Mutations in a minibinder designed against a bacterial TetR/AcrR family transcriptional regulator

Target sequence: MPWEKNFNIDDAVDRATEVFWAKGYEATSLADLLQAIGINKGSFYNAFGSKKKLFTQSLLKYEREQRRDILAELESLEDPVLAINKLFDALIEQSLTDKDKKGCFLVNTALDLPNHDIDTQKTVKKGLKGSESFFERQIKSGIQTGAIPKTIDPGICAKGLLALLVGLRVLARGVFDKTSLMAIKKQAIDLIH

Starting binder sequence: SDEAALRADVSVYVKDGINYLNYNGRQFKYKRGSSNGIIATIAVEEALRLRAKVYRLRAAGGSEATERRLRRVMRAFRRAHARLVAFIAQ

Here is the predicted structure of the unmutated complex.
């Protein structure tokens, strides 16, 4: 079929990601995915194997494209305090422009992690550990330059900052307004002073 | 060249509700809240901040300490500018 020649795996994963991000794994039917991607059932299974495998692929692509690239840009600043400030600014901006209140696909998946398969659990753990490690590296660098007090424990503080990041993305889904989200940022900045 | 990068006309602005990145008179739309939009504004703001530092250090004169700092800031500026150029090449 001529239209089958234009089927792009990467575009299909992007479309699946939007559906899974909006509805979650359980609420997303195979029919929802077939409609969003624009392929038949046979082509779906040949390309992806299962709904569950596509969910993990979608989550991996989201983590690479929506989270990892921002952290890399912030790390390139080589200014730990500025990097942490700009990260929380980015989280607030993402939350305030999120009209459908979809939140963070990775954080949303973490909230019911035991209900997901091992590959999904590994993906979520790696993504959250990546954010924790980013914070720890910034704090260690800031201590070495004197921008962050030597009295701050980098490992403990990084865990606190990760908790604030997760809380911000959850609470932004209809519980906290802009002023409340900015209060979370203030607490995050206070942790490194 | 370093001078061409320093002289580049770079800014971000909003016109009629649309976000733009200007690079030497070329306009690139970006979406607020998207990953690429966030990265673009970080890259522009850093490039402009470091450019201002380069000019301040050049004006301050040629002490050894100032020249060491100028070399460090110039390296940081080159990195920030290269990331900005990579963004607009997409």
């Amino acid at each position: 079929m001529p239209w089958e020649k234009n089927f792009n795996i990467d575009d299909a994963v992007d479309r699946a990601t939007e559906v899974f991000w909006a509805k979650g794994y359980e609420a997303t039917s195979l029919a929802d995915l077939l409609q969003a991607i624009g392929i038949n059932k046979g082509s779906f299974y040949n390309a992806f194997g299962s709904k569950k495998k596509l969910f993990t692929q979608s989550l991996l692509k989201y983590e690479r494209e929506q989270r990892r690239d921002i952290l890399a840009e912030l790390e390139s600043l080589e200014d730990p305090v500025l990097a942490i400030n700009k990260l929380f600014d980015a989280l607030i901006e993402q939350s305030l422009t999120d009209k459908d209140k979809k939140g963070c696909f990775l954080v949303n998946t973490a909230l019911d992690l035991p209900n997901h398969d091992i590959d999904t659990q590994k993906t979520v753990k790696k993504g959250l550990k990546g954010s924790e490690s980013f914070f720890e590296r910034q704090i260690k660098s800031g201590i070495q330059t004197g921008a962050i007090p030597k009295t701050i424990d980098p490992g403990i503080c990084a865990k606190g900052l990760l908790a604030l990041l997760v809380g911000l993305r959850v609470l932004a889904r209809g519980v906290f307004d802009k002023t409340s989200l900015m209060a979370i940022k203030k607490q995050a900045i206070d942790l490194i002073h | 060249s370093d001078e061409a990068a320093l002289r580049a006309d770079v800014s971000v602005y909003v016109k009629d509700g649309i976000n733009y990145l200007n690079y030497n008179g070329r306009q690139f739309k970006y979406k607020r809240g998207s990953s690429n939009g966030i990265i673009a504004t970080i890259a522009v703001e850093e490039a402009l901040r470091l450019r201002a530092k380069v000019y301040r250090l050049r004006a301050a004169g040629g002490s050894e300490a100032t020249e060491r700092r100028l070399r460090r800031v110039m390296r940081a500026f080159r990195r920030a500018h290269a990331r900005l150029v990579a963004f607009i090449a997409q």

The site is a largely helical surface where the target's Ile70, Leu74, Leu77 and Ala90 lie among charged residues, including Glu73, Glu78, Lys86 and Glu93. The binder meets it with helix 2, the preceding loop and part of helix 3. All structures and mutational effects are computed predictions, not measurements. Each mutant is compared with its parent, the best design up to that point.

If the binder undergoes Ile42→Asp, its complex with the target is predicted to form far less readily. In the parent, this helix 2 isoleucine rests against the target's Glu73, Leu74 and Leu77. The mutant yields no reliable docked structure, plausibly because a carboxylate is poorly suited to sit between leucines and beside another acid.

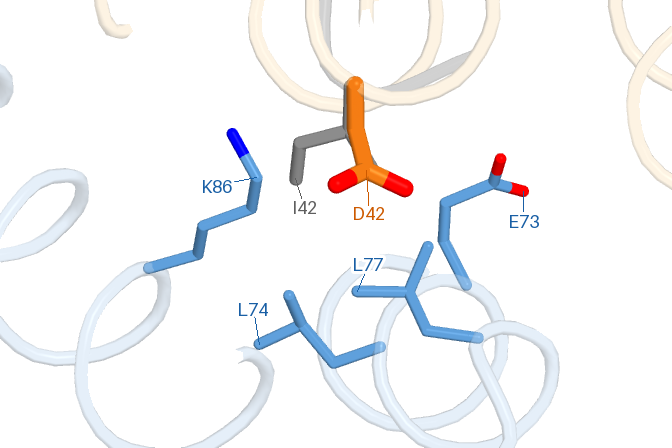
Ile42→Asp overlaid on the parent's pose near target Glu73, Leu74, Leu77 and Lys86, with the old side chain gray, the new one orange and target residues blue. Dashes in these pictures mark polar contacts in a single prediction; some don't hold up in repeat predictions, and the text doesn't count them.

With Ile39→Thr, the binder is predicted to bind less tightly. Both side chains reach from helix 2 to the target's Asp69, Ile70 and Glu73. The partners are unchanged, but the smaller, more polar threonine probably buries less nonpolar surface against them.

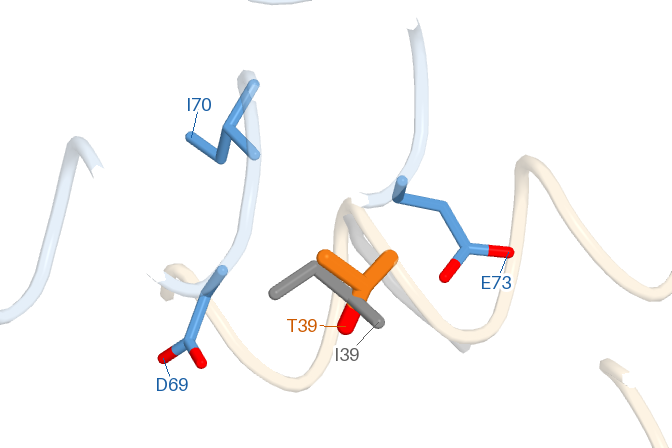
Ile39→Thr with target Asp69, Ile70 and Glu73.

The computed effect of Glu45→Val is to reduce binding sharply. The helix 2 glutamate forms a salt bridge with the target's Lys86, which valine cannot do, and the mutant cannot be placed on the target with confidence. The charge pair may help fix the helix in position.

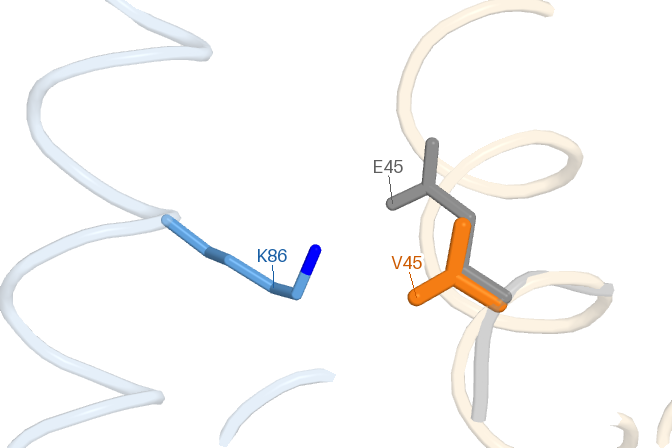
Glu45→Val overlaid on the parent's pose beside target Lys86.

With Glu46→Met in place, the binder is expected to underperform the parent. Methionine keeps the glutamate's contact with the target's Leu77 and also reaches Leu82. Elsewhere, the binder's Ser35 shifts from target Gln66 to Ile70, its Ile42 leaves target Glu73, and its Arg83 loses a hydrogen bond to target Ser76. These disturbances may outweigh the added nonpolar contact.

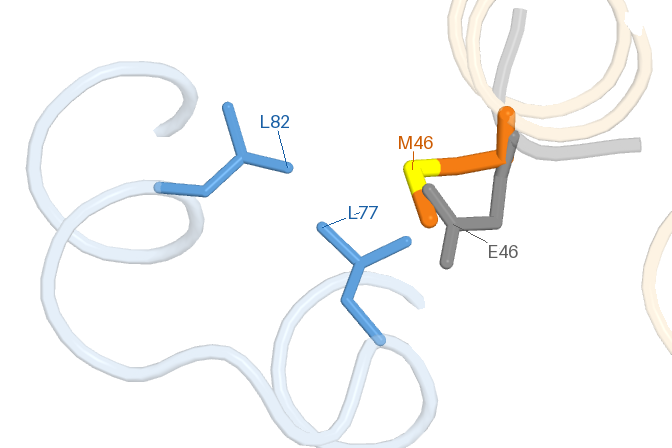
Glu46→Met with target Leu77 and Leu82.

If Ala43→Met and Glu45→Ser were made together, predicted binding would be compromised. Methionine lies against the target's Glu73, which alanine only grazes, while serine gives up the salt bridge and scarcely reaches the target's Lys86. The lost charge pair is a likely cause, given the valine result, although the two mutations are not separated.

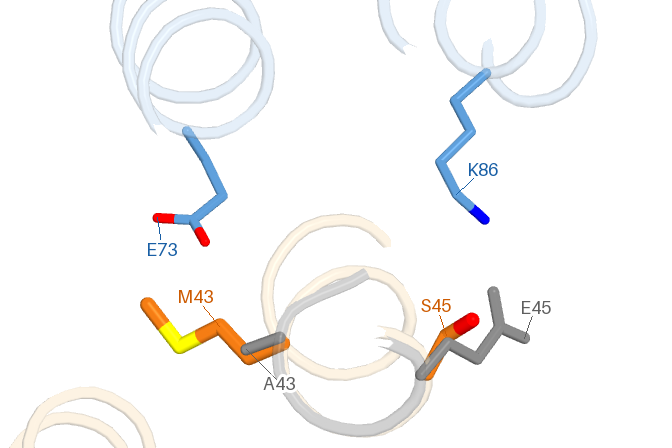
Ala43→Met and Glu45→Ser with target Glu73 and Lys86.

Checked in silico, Arg83→Glu looks like a downgrade. From helix 3, the arginine forms a salt bridge with the target's Glu73 and a hydrogen bond with its Ser76. Glutamate loses both and brings a negative charge close to Glu73, probably turning attraction into repulsion.

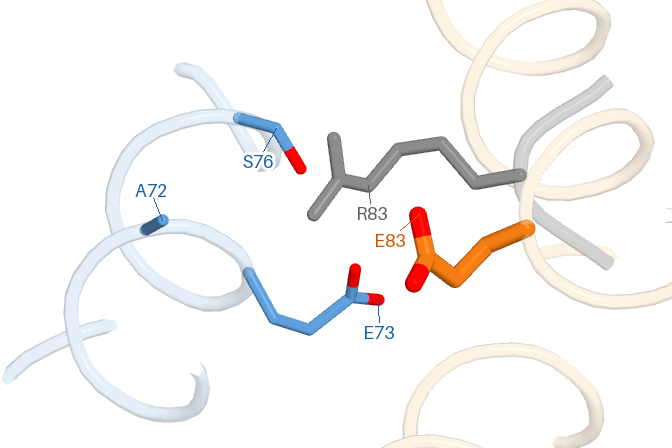
Arg83→Glu with target Ala72, Glu73 and Ser76.

If the binder undergoes Ile42→Ala, the complex is expected to form much less readily. No dependable binding pose emerges. Alanine adds no charge, so the result suggests that the bulk of isoleucine against the target's Leu74 and Leu77 matters in itself.

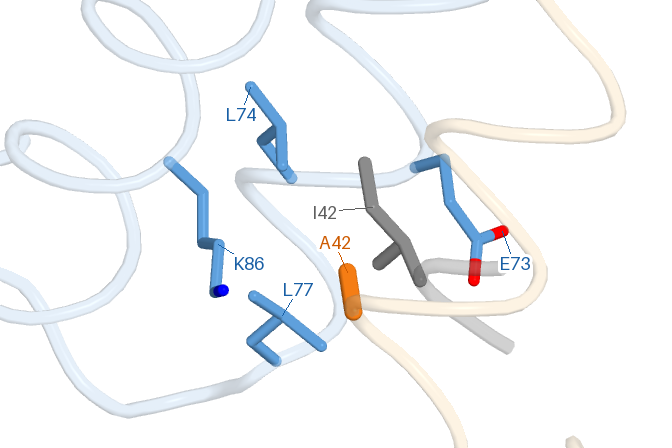
Ile42→Ala with target Glu73, Leu74, Leu77 and Lys86.

With Ala76→Leu, the modelled binder appears to bind more tightly. The helix 3 alanine makes no persistent target contact, whereas leucine lies against the target's Glu78. The binder's Arg72 and Arg75 gain salt bridges to that glutamate, and its Arg79 hydrogen-bonds to the backbone of target Ser76, although its Ile42 slips off target Leu77. Leucine may settle helix 3 against this acidic loop position. This mutant becomes the parent.

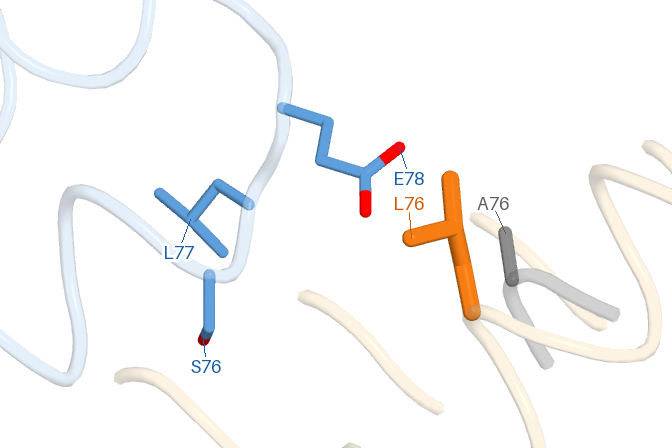
Binder Ala76→Leu with target Ser76, Leu77 and Glu78.

What Gly33→Ala does, in the prediction, is greatly reduce binding. The loop glycine makes a backbone hydrogen bond to the target's Glu93. Alanine bonds to the target's Gln94 instead and touches Glu93, Gln94 and Thr97. These added contacts do not explain the loss; the loop may need a backbone shape or close approach that glycine best allows.

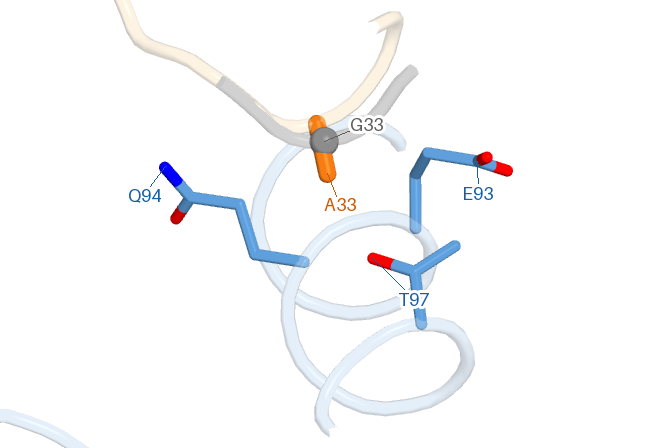
Gly33→Ala with target Glu93, Gln94 and Thr97.

With Ile39→His and Glu46→Ile in place, the binder is predicted to fall far short of the parent, and its placement is uncertain. A polar ring replaces the isoleucine covering the target's Ile70, and a branched hydrocarbon replaces the glutamate beside its Leu77. Both positions have already proved sensitive, so either mutation could be responsible.

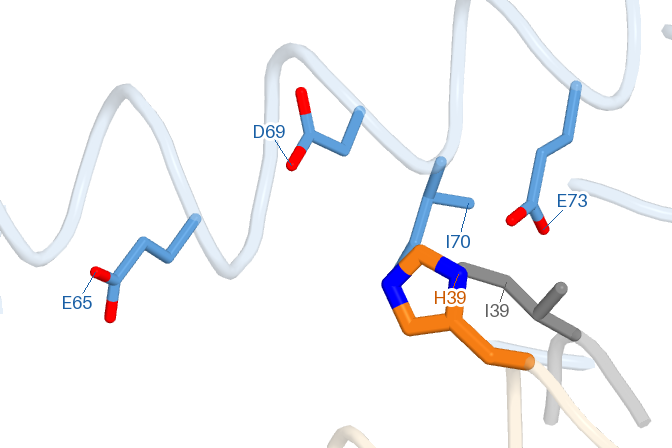
Ile39→His with target Glu65, Asp69, Ile70 and Glu73.

If Gly33→Ala and Glu46→Ile were combined, computed binding would be severely compromised. The parent's contacts with the target's Glu93 and Leu77 give way to no credible complex. Gly33→Ala is very damaging alone, so the contribution of Glu46→Ile remains unclear.

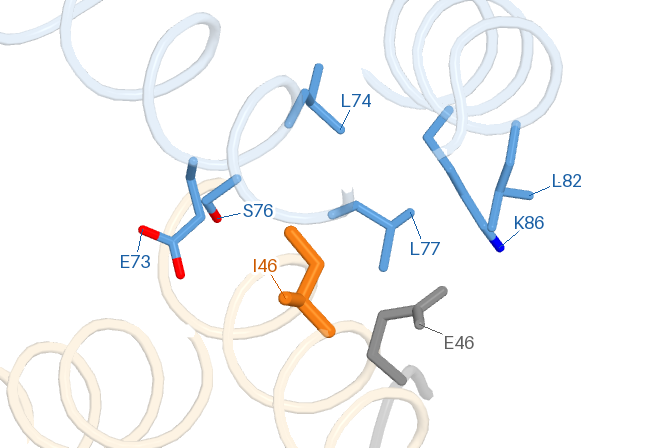
Glu46→Ile with target Glu73, Leu74, Ser76, Leu77, Leu82 and Lys86.

Checked in silico, Ala43→Leu with Arg83→Lys looks about neutral. Leucine, like alanine, only brushes the target's Glu73, and lysine preserves the salt bridge to it, suggesting that either basic residue can serve. The binder's Arg72, Arg75 and Leu76 lose their contacts with target Glu78 without evident net cost. The parent is retained.

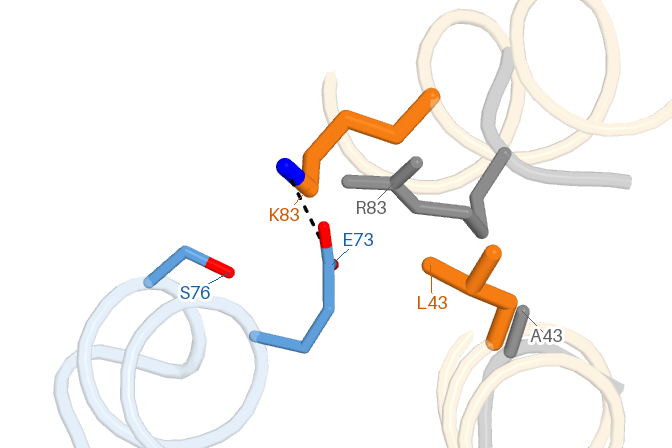
Ala43→Leu and Arg83→Lys with target Glu73 and Ser76.

If the binder undergoes Ile38→Met, the complex is predicted to form far less readily. This helix 2 isoleucine spans the target's Ile70, Ala90 and Gln94, and methionine loses Ile70. The binder's Gly33 also loses its hydrogen bond to target Glu93, and its Arg72 and Leu76 leave target Glu78. A flexible, unbranched chain seems a poor substitute for the compact isoleucine.

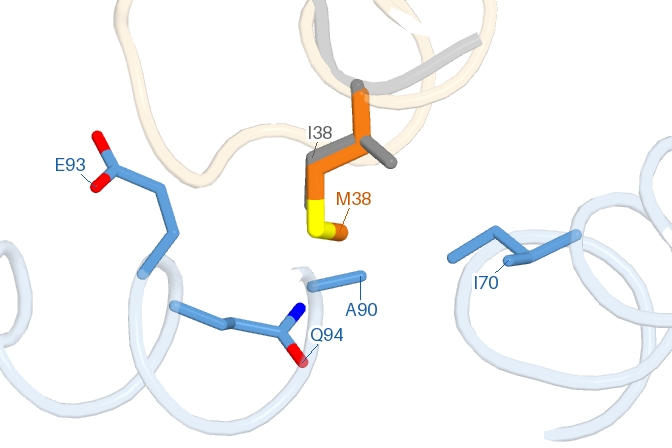
Ile38→Met with target Ile70, Ala90, Glu93 and Gln94.

With Ile39→Ser, the binder is expected to bind much less tightly, and no trustworthy pose is found. Serine offers little to replace the packing of isoleucine against the target's Asp69, Ile70 and Glu73. Together with the milder threonine result on an earlier parent, this suggests that the penalty grows as nonpolar bulk is removed.

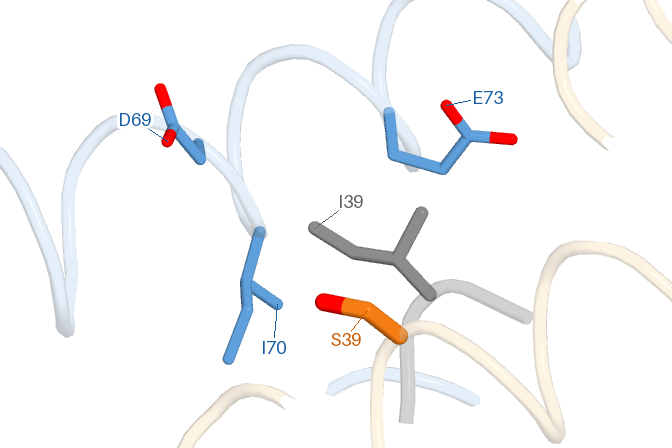
Ile39→Ser overlaid on the parent's pose near target Asp69, Ile70 and Glu73.

The predicted effect of Val54→Ile is to boost binding. Neither residue at this helix 2 position makes lasting contact with the target, so the interface does not explain the gain. The extra carbon might improve the binder's own packing or helix stability. The mutation is carried forward alongside Ala76→Leu.

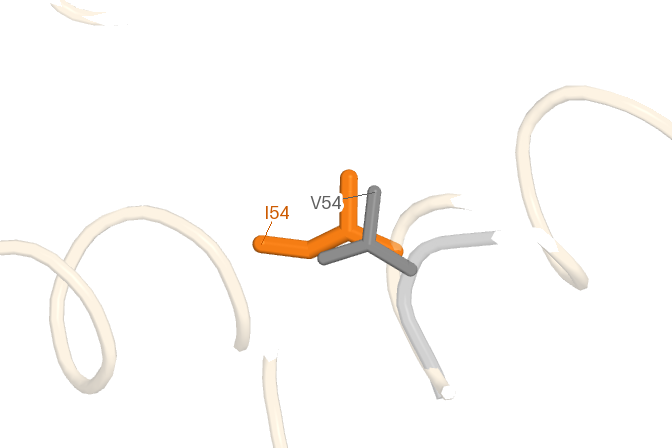
Val54→Ile, with no target residue near enough to be drawn.

With Ile42→Asp in place on this newer background, the binder is predicted to underperform the parent badly. The isoleucine here contacts the target's Leu74 and Lys86, and the mutant again lacks a convincing pose. Any attraction between aspartate and that lysine apparently cannot repay the lost hydrophobic packing.

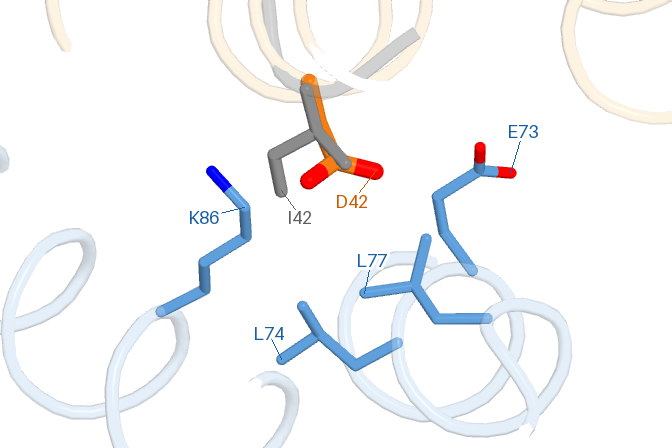
Ile42→Asp overlaid on the parent's pose near target Glu73, Leu74, Leu77 and Lys86.

If Gly33→Tyr were made, modelled binding would be heavily compromised. As with alanine, the backbone hydrogen bond moves from the target's Glu93 to Gln94, and the new residue lies against Gln94 and Thr97. Since small and large replacements both fare poorly, the likely problem is the loss of glycine itself.

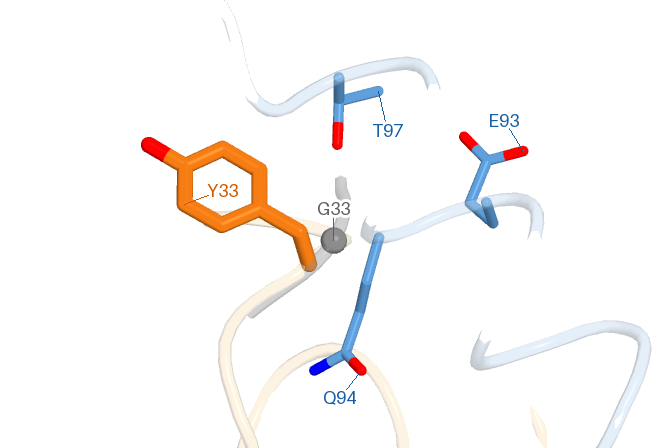
Gly33→Tyr with target Glu93, Gln94 and Thr97.

Checked in silico, Asn19→Thr with Arg32→Gln looks like an upgrade. Position 19, on strand 2, has no steady target contact before or after. In the loop, the parent's Arg32 touches the target's Glu93 and Thr97 but no longer forms the starting design's salt bridge; glutamine keeps these contacts and adds a hydrogen bond to Glu93. The binder's Ile38 also reaches target Glu93, and its Ile42 trades target Lys86 for Leu77. The backbone bond of binder Gly33 moves to target Gln94, so that switch alone is unlikely to explain the alanine and tyrosine results. Glutamine may seat the loop better and threonine may favor the strand, but neither is tested alone. Both are kept.

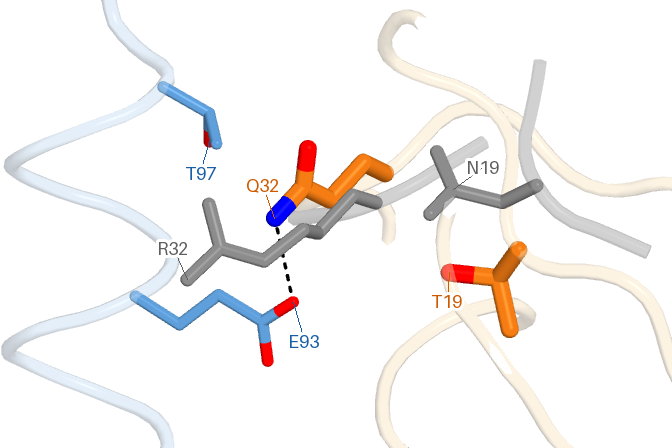
Asn19→Thr and Arg32→Gln, with target Glu93 and Thr97.

The best design therefore carries Asn19→Thr, Arg32→Gln, Val54→Ile and Ala76→Leu. Its interface is modelled with confidence, and its predicted binding is far better than that of the starting binder.

Final binder sequence: SDEAALRADVSVYVKDGITYLNYNGRQFKYKQGSSNGIIATIAVEEALRLRAKIYRLRAAGGSEATERRLRRVMRLFRRAHARLVAFIAQ

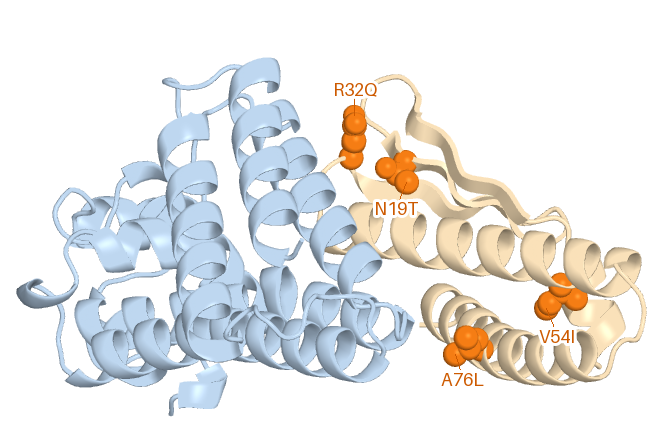
The final complex, with the target pale blue, the binder pale orange and side chains that differ from the start shown as orange spheres.

For this target, the predictions favor a core of isoleucines at binder positions 38, 39 and 42, covering the target's Ile70, Leu74, Leu77 and Ala90. Around it they favor complementary charges: an acid at binder position 45 for target Lys86, and a base at position 83 for target Glu73. Leucine at binder position 76, with Arg79 nearby, suits the target's Glu78. The binder's loop does best with glycine at 33 and, in combination with Thr19, glutamine at 32 facing target Glu93. Isoleucine at binder position 54 is also favored, though it lies away from the interface.

The predictions disfavor small, polar or charged residues in the core, methionine at binder positions 38 or 46, a side chain at 33, loss of the acid at 45, and an acid at 83. Additional contacts do not by themselves signal better predicted binding, particularly when they disturb those already present.